# Substitutions in a nanobody against a DUF86 protein

The starting design was a nanobody modelled against a largely helical face of a DUF86 domain-containing protein from the Parcubacteria group.

Target: MIFHSMDPELKRKIQRLQGYFNDLSPYLDMDTDALLGNKEKLASMERFFQLMADEAFDTNSAIAYELGNEIPESNRSTFIVLSDLGVLERNFAEKIAGSAGVRNAIIHDYEKLQKKKLIEDIKKFVELYKEYIKILINRFVQEK

Starting nanobody: EVQLVESGGGLVQAGGSLRLSCVASGIISDDHLLAWYRQPPGNERDWVATIFGKLILYADSVKGRFTVSRDNAKNTLYLQMNSLEPEDTATYYCWDFDRRIWGQGTLVTVSS

Folding the sequences together gives this model.
Amino acid sequence: MIFHSMDPELKRKIQRLQGYFNDLSPYLDMDTDALLGNKEKLASMERFFQLMADEAFDTNSAIAYELGNEIPESNRSTFIVLSDLGVLERNFAEKIAGSAGVRNAIIHDYEKLQKKKLIEDIKKFVELYKEYIKILINRFVQEK
Amino acid sequence: EVQLVESGGGLVQAGGSLRLSCVASGIISDDHLLAWYRQPPGNERDWVATIFGKLILYADSVKGRFTVSRDNAKNTLYLQMNSLEPEDTATYYCWDFDRRIWGQGTLVTVSS
Repeated sequence: MIFHSMDPELKRKIQRLQGYFNDLSPYLDMDTDALLGNKEKLASMERFFQLMADEAFDTNSAIAYELGNEIPESNRSTFIVLSDLGVLERNFAEKIAGSAGVRNAIIHDYEKLQKKKLIEDIKKFVELYKEYIKILINRFVQEK
Repeated sequence: EVQLVESGGGLVQAGGSLRLSCVASGIISDDHLLAWYRQPPGNERDWVATIFGKLILYADSVKGRFTVSRDNAKNTLYLQMNSLEPEDTATYYCWDFDRRIWGQGTLVTVSS
């Protein structure tokens, strides 16, 4: 299967992913208890993670349709389909797909105790998103 | 810990050129995603350019005028800025995506 490494729309999606990752970064280094005590910063962290995850789902769906004429059934399955198509390794895809669950948890505005775990899960998944963004850049973007 | 130090900023007239440098105190390689950002006075920090292996990306506002490059042997990232406009006035920051660290910034002022 052959990709067009110069797809401008895919490049823009990857730029948005990088942007959201960057916007999220100041919160990743904050102590979890400090975040729990600052609703405005916590809301920003959650919002940027949600934006990053949603852009990733949209990007995965675009790739899945282009490569395999597939429409994934869920946000989680968008990562699995990329593994079926050889874009992501299976074990990596299964790990990062769990971020769909974290994205859904953000929407439900959990109690404070559950917010501590949510923060820790966000920090964990961001490391996978770092690798995911680099995989996409390597695979789908041409050198200038 | 690794630190990034930008230099090369200054005052330049519109149409002029500057070359910025960002020296890392640790190893940078083609595996590292490095970027330039800028913060105009009173505004948010905006993305300018990314370099990662052979990939180079530019914001639309700087395409054709700015060139990013890297010298891994010197642990240095460069930004060549040509045809500068007053709207390019900003503090320019180097960003290491992998380590999530910023430099301290270097000020570029473009006068009309």

All structures and changes in binding were computed, and none was checked by experiment. Numbering runs sequentially along each chain, without antibody conventions.

In CDR2, Phe52 rested on target Lys134, while Leu55 and Leu57 gathered around target Val141. In CDR3, Phe97 lay against target Phe21 and its neighbours, Asp98 paired with target Lys134, and Arg100 formed salt bridges with target Asp29 and Glu127. Each variant was compared with the template, the best design up to that point.

## Y58M

Y58M, in CDR2, was predicted to favor binding, and the variant became the template. Tyr58 had made no lasting contact, whereas the Met58 backbone hydrogen-bonded to target Lys11. Binder Trp102 also gained a hydrogen bond to target Asn22. Neither bond involved the methionine side chain, so its effect was probably indirect.

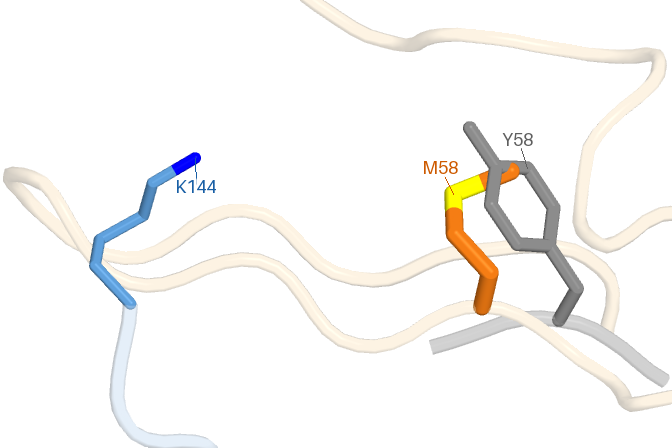
Y58M near target Lys144, with the old side chain gray, the new one orange and target residues blue. The close-ups each come from a single predicted structure, whose polar contacts are dashed; the text goes by what most predictions agree on, which may be fewer bonds.

## F52V

According to the model, F52V likely weakened binding greatly. Phe52 had covered target Lys134, Ile137 and Asn138, but the variant could not be placed reliably. Valine, short and branched at its β-carbon, may have been unable to span this patch.

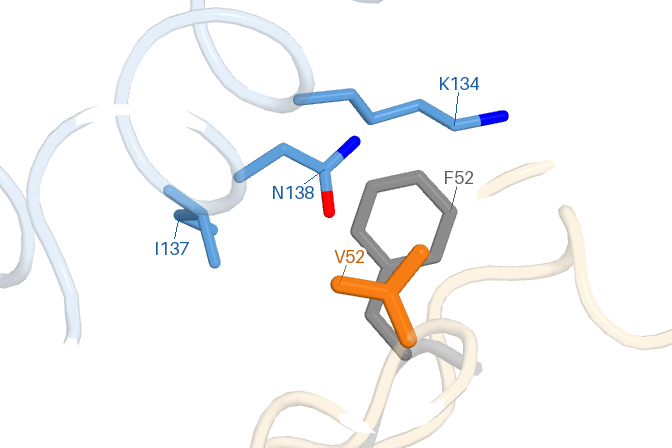
F52V with target Lys134, Ile137 and Asn138.

## F52L

Taken alone, F52L was expected to bind far more tightly than the template, and it was carried forward. Leu52 kept target Lys134 and Ile137 while releasing Asn138. Binder Thr50, Leu57 and Trp95 gained packing on target Gln18, Ile137 and Ser25, respectively, although the Trp102 hydrogen bond and the contact of binder Phe97 with Lys134 disappeared. Leucine perhaps offered enough nonpolar reach while letting its neighbours settle closer.

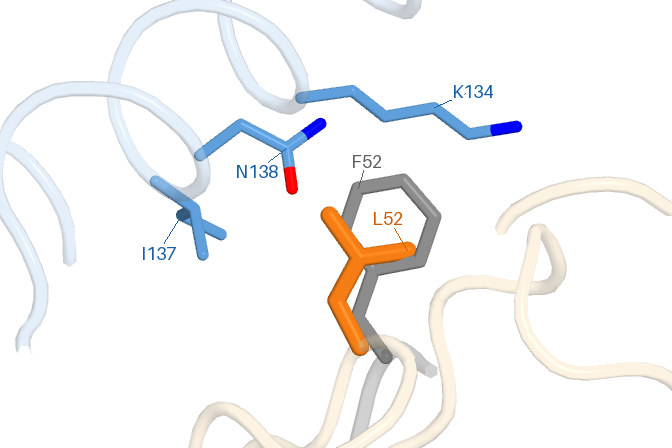
F52L with target Lys134, Ile137 and Asn138.

## F97K

F97K, in CDR3, was computed to disfavor binding strongly. Phe97 had lain against target Gln18 and Phe21, and with lysine no dependable complex emerged. The substitution removed an aromatic partner for Phe21 and probably brought positive charge close to target Lys130.

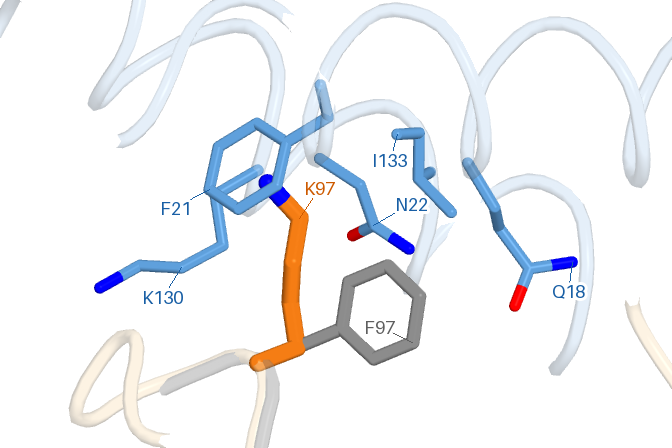
F97K overlaid on the template's pose, with target Gln18, Phe21 and Lys130.

## R100N

The model indicated that R100N likely diminished binding. Arg100 had stretched across target Phe21 and Leu28, hydrogen-bonded to the Ser25 backbone and formed a salt bridge with Asp29. Asn100 kept the Ser25 bond but offered Asp29 only a neutral hydrogen bond and left both nonpolar residues. Both charge and length appeared to matter.

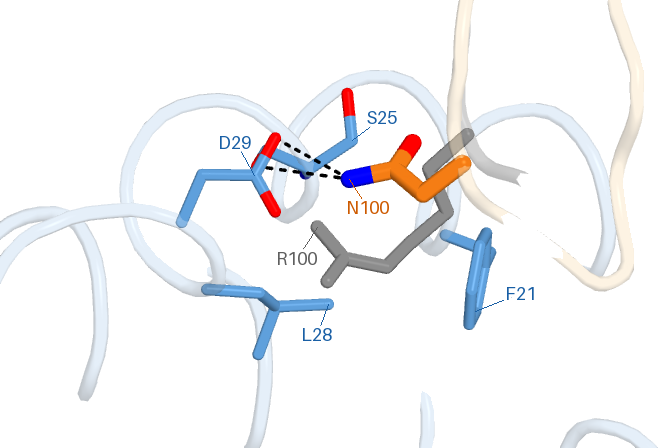
R100N with target Phe21, Ser25, Leu28 and Asp29.

## L55T

On its own, L55T was predicted to bind less tightly than the template. Leu55 had touched target Ile137, Asn138, Val141 and Glu143, where a helix gives way to the terminal loop. Thr55 retained only Ile137 and Val141, suggesting that it was too short for the site.

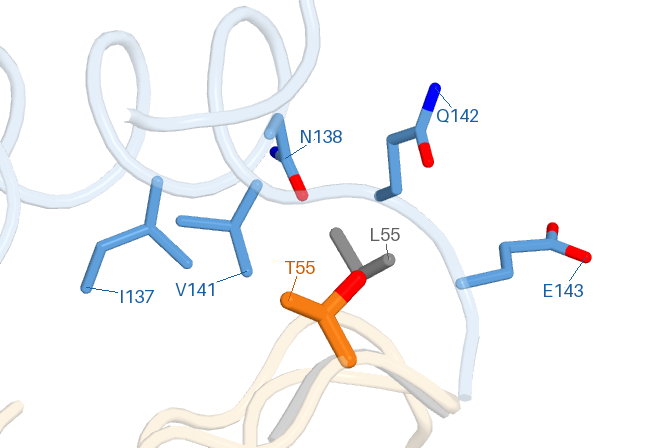
L55T with target Ile137, Asn138, Val141 and Glu143.

## L33W

L33W, in CDR1, was computed to disfavor binding. Leu33 had touched only target Lys134. Trp33 hydrogen-bonded to Gln18 and spread over Phe21, Lys130, Ile133, Lys134 and Ile137, while binder Leu57 lost its contact with Ile137. The broader footprint did not explain the outcome, though the indole may have crowded its neighbours.

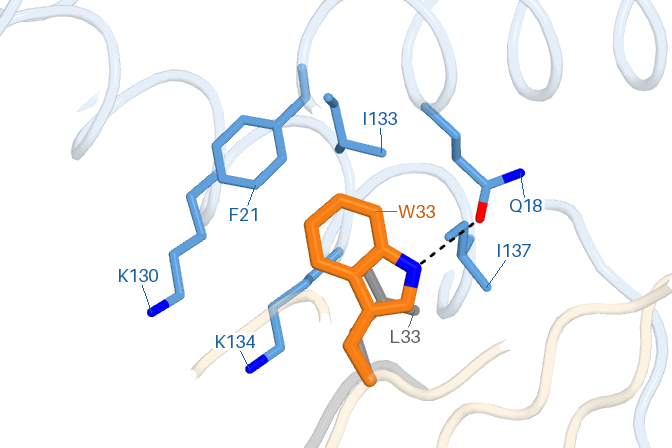
L33W with target Gln18, Phe21, Lys134 and Ile137.

## R100Q

By the model's account, R100Q likely reduced binding sharply. Gln100 still touched target Phe21 and hydrogen-bonded to Ser25, but lost arginine's contacts with Leu28 and Asp29. Packing by binder Leu57, Trp95 and Phe97 also thinned. Glutamine may have fared worse than asparagine because it kept no bond to Asp29.

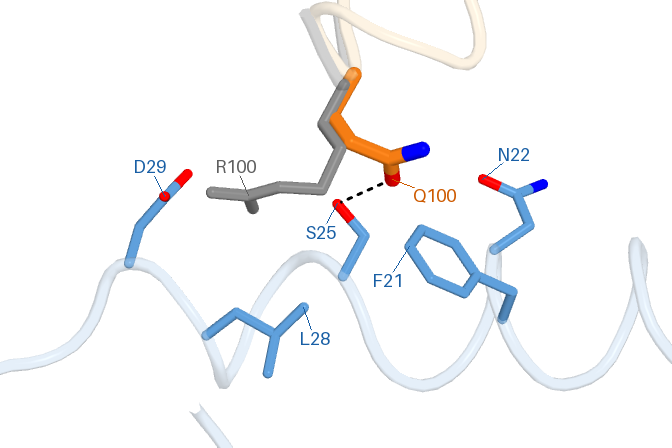
R100Q with target Phe21, Ser25, Leu28 and Asp29.

## L52I

By itself, L52I was expected to bind far less tightly than the template. Ile52 touched target Lys134 and Ile137 just as leucine had, and binder Phe97 traded target Gln18 for Lys134. These contacts hardly accounted for so large a loss. As with valine, β-branching may have fitted poorly.

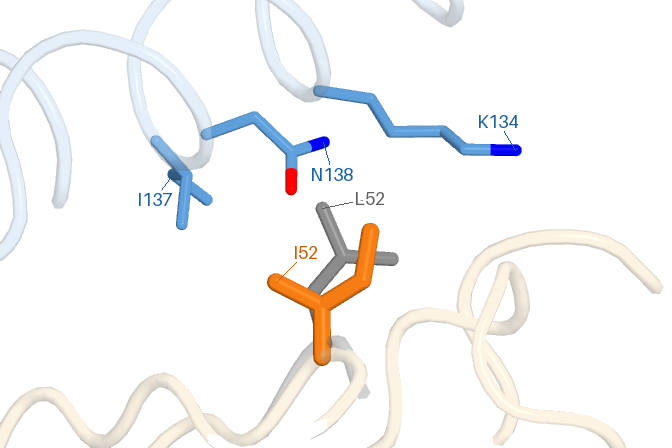
L52I with target Lys134, Ile137 and Asn138.

## R100D

R100D was predicted to disfavor binding heavily. Asp100 held none of arginine's contacts, and the nanobody adopted a different pose. In the earlier arrangement its carboxylate would have faced target Asp29, presumably turning attraction into repulsion.

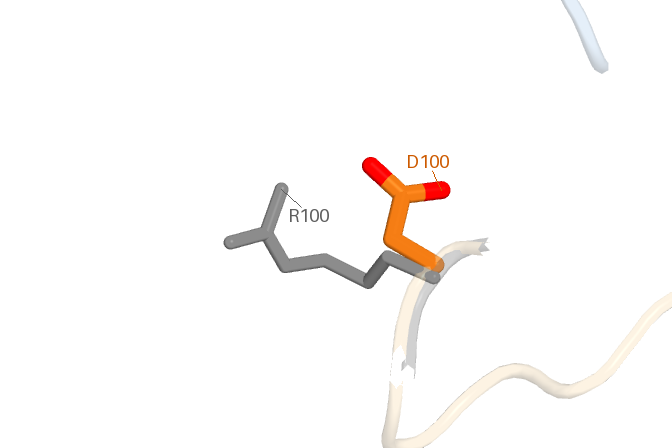
R100D, with the template superimposed on the variant's pose.

## L57F

In the model, L57F likely impaired binding severely. Leu57 had contacted target Met6, Lys11, Ile137 and Val141, whereas Phe57 met Gln18 and Ile137. Binder Met58 and Asp60 lost their hydrogen bond and salt bridge to Lys11, and Leu55 left Val141. The rigid ring seemed to displace this stretch of the binder.

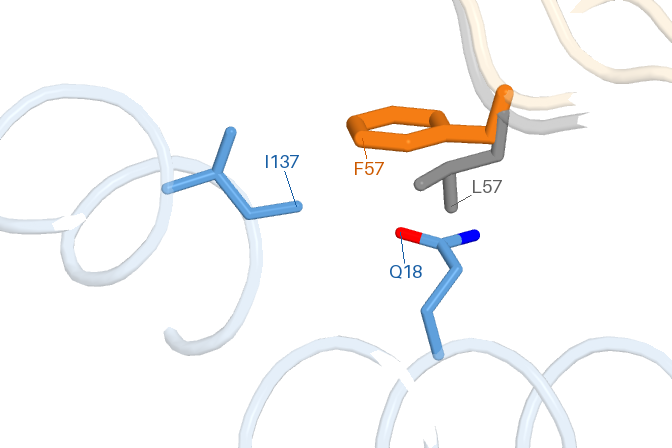
L57F with target Gln18 and Ile137, the template superimposed on the variant's pose.

## K54Y

Considered alone, K54Y was expected to bind much more weakly than the template. Lys54, in CDR2, had rested against target Glu143, and the tyrosine variant had no convincing placement. A flexible, positive side chain may suit that acidic neighbour better than a bulky ring.

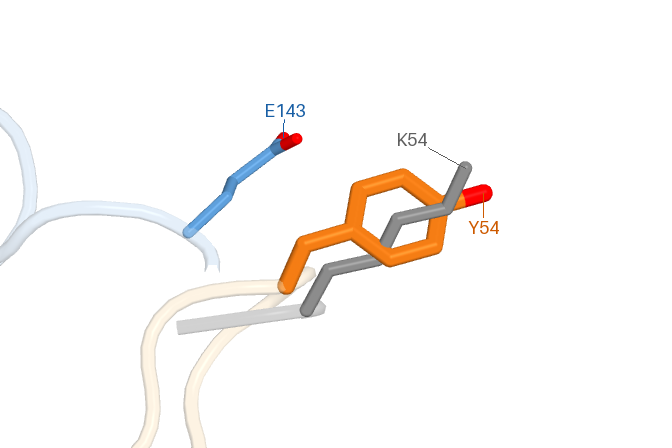
K54Y overlaid on the template's pose, with target Glu143.

## L52E

L52E, in CDR2, was computed to work strongly against binding. Leucine's packing on target Lys134 and Ile137 gave way to an uncertain pose. Although glutamate could in principle pair with lysine, burying a charge against Ile137 was probably too costly.

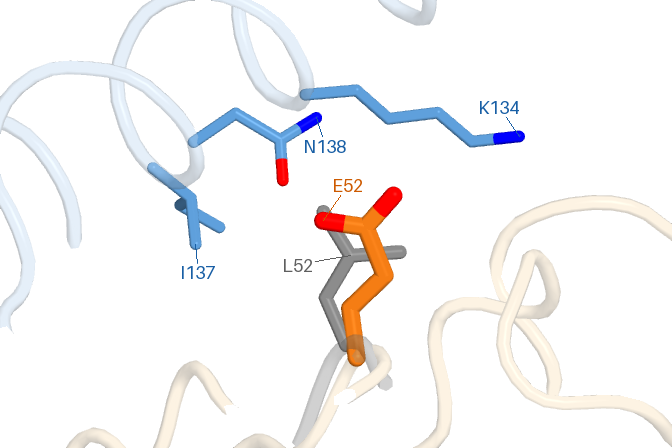
L52E overlaid on the template's pose, with target Lys134, Ile137 and Asn138.

## D31Y

The model suggested that D31Y likely caused a large loss of binding. Asp31, in CDR1, had hydrogen-bonded to target Lys134 through its backbone, and the variant could not be positioned with confidence. Tyrosine has the same backbone atoms, so the cause was unclear; its bulk or the lost negative charge may have contributed.

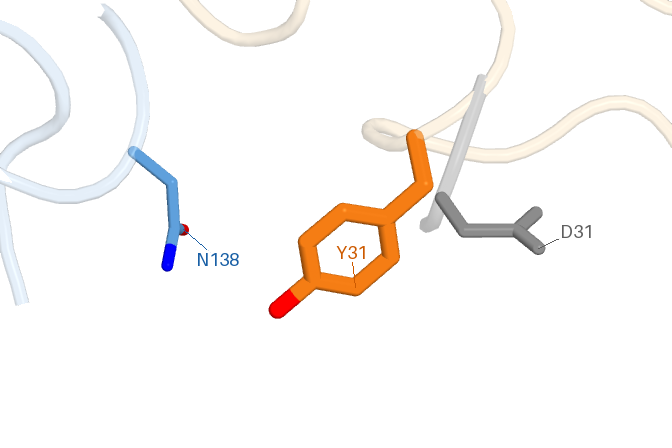
D31Y near target Asn138.

## L52T

As a single change, L52T was predicted to bind far less tightly than the template. Thr52 kept target Ile137 but lost Lys134, and binder Leu57 also slipped off Ile137. Threonine is short, polar and β-branched, and its result was consistent with those for valine and isoleucine.

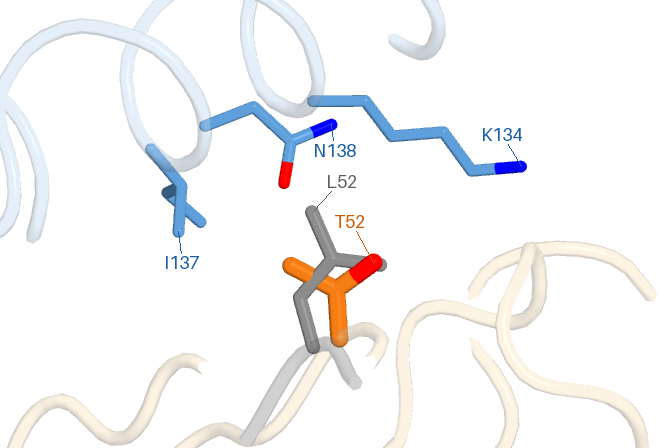
L52T with target Lys134, Ile137 and Asn138.

## L55K

L55K, in CDR2, was predicted to favor binding, and it was retained. Like leucine, Lys55 lay against target Ile137, Val141 and Glu143, but it also hydrogen-bonded to the backbones of Asn138 and Val141. Binder Asp98 exchanged a backbone hydrogen bond to target Lys130 for a salt bridge. Lysine probably preserved nonpolar contact through its long chain while its amino group reached carbonyls at the helix end.

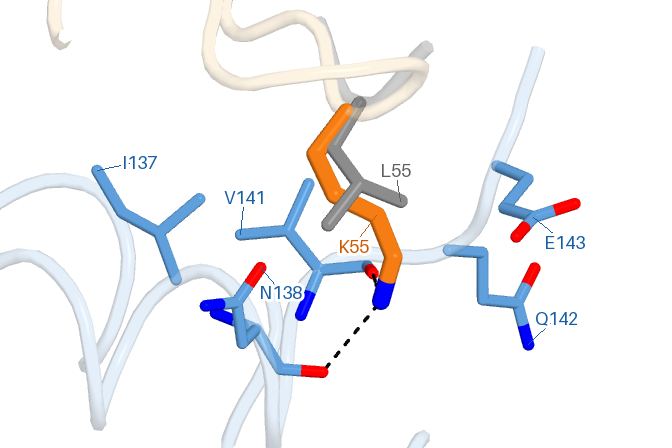
L55K with target Ile137, Asn138, Val141 and Glu143.

## The resulting design

The best design combined F52L/L55K/Y58M. It was predicted to bind far better than the starting nanobody, with a confidently modelled interface.

Final nanobody: EVQLVESGGGLVQAGGSLRLSCVASGIISDDHLLAWYRQPPGNERDWVATILGKKILMADSVKGRFTVSRDNAKNTLYLQMNSLEPEDTATYYCWDFDRRIWGQGTLVTVSS

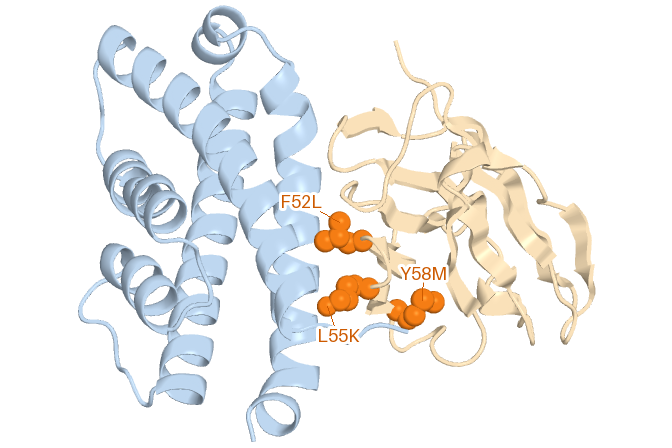
The final complex, with the target pale blue, the binder pale orange and the substituted side chains as orange spheres.

## What the target wants from a binder

Around target Lys134, Ile137 and Val141, the predictions favored leucine at binder positions 52 and 57. Toward the target's terminal loop they favored lysine at 54, beside Glu143, and at 55, where packing and backbone hydrogen bonding could be combined. Methionine was preferred to tyrosine at 58, for less evident reasons.

Around target Phe21, they favored an aromatic ring at 97 and arginine at 100, which joined nonpolar contact to salt bridges with Asp29 and Glu127. Binder Asp98 complemented target Lys130 and Lys134, although it was never varied.

The predictions disfavored β-branched or acidic residues at 52, threonine at 55, lysine at 97, and neutral amides or aspartate at 100. Large aromatic replacements at 31, 33, 54 and 57 were also disfavored, even where they touched more of the target.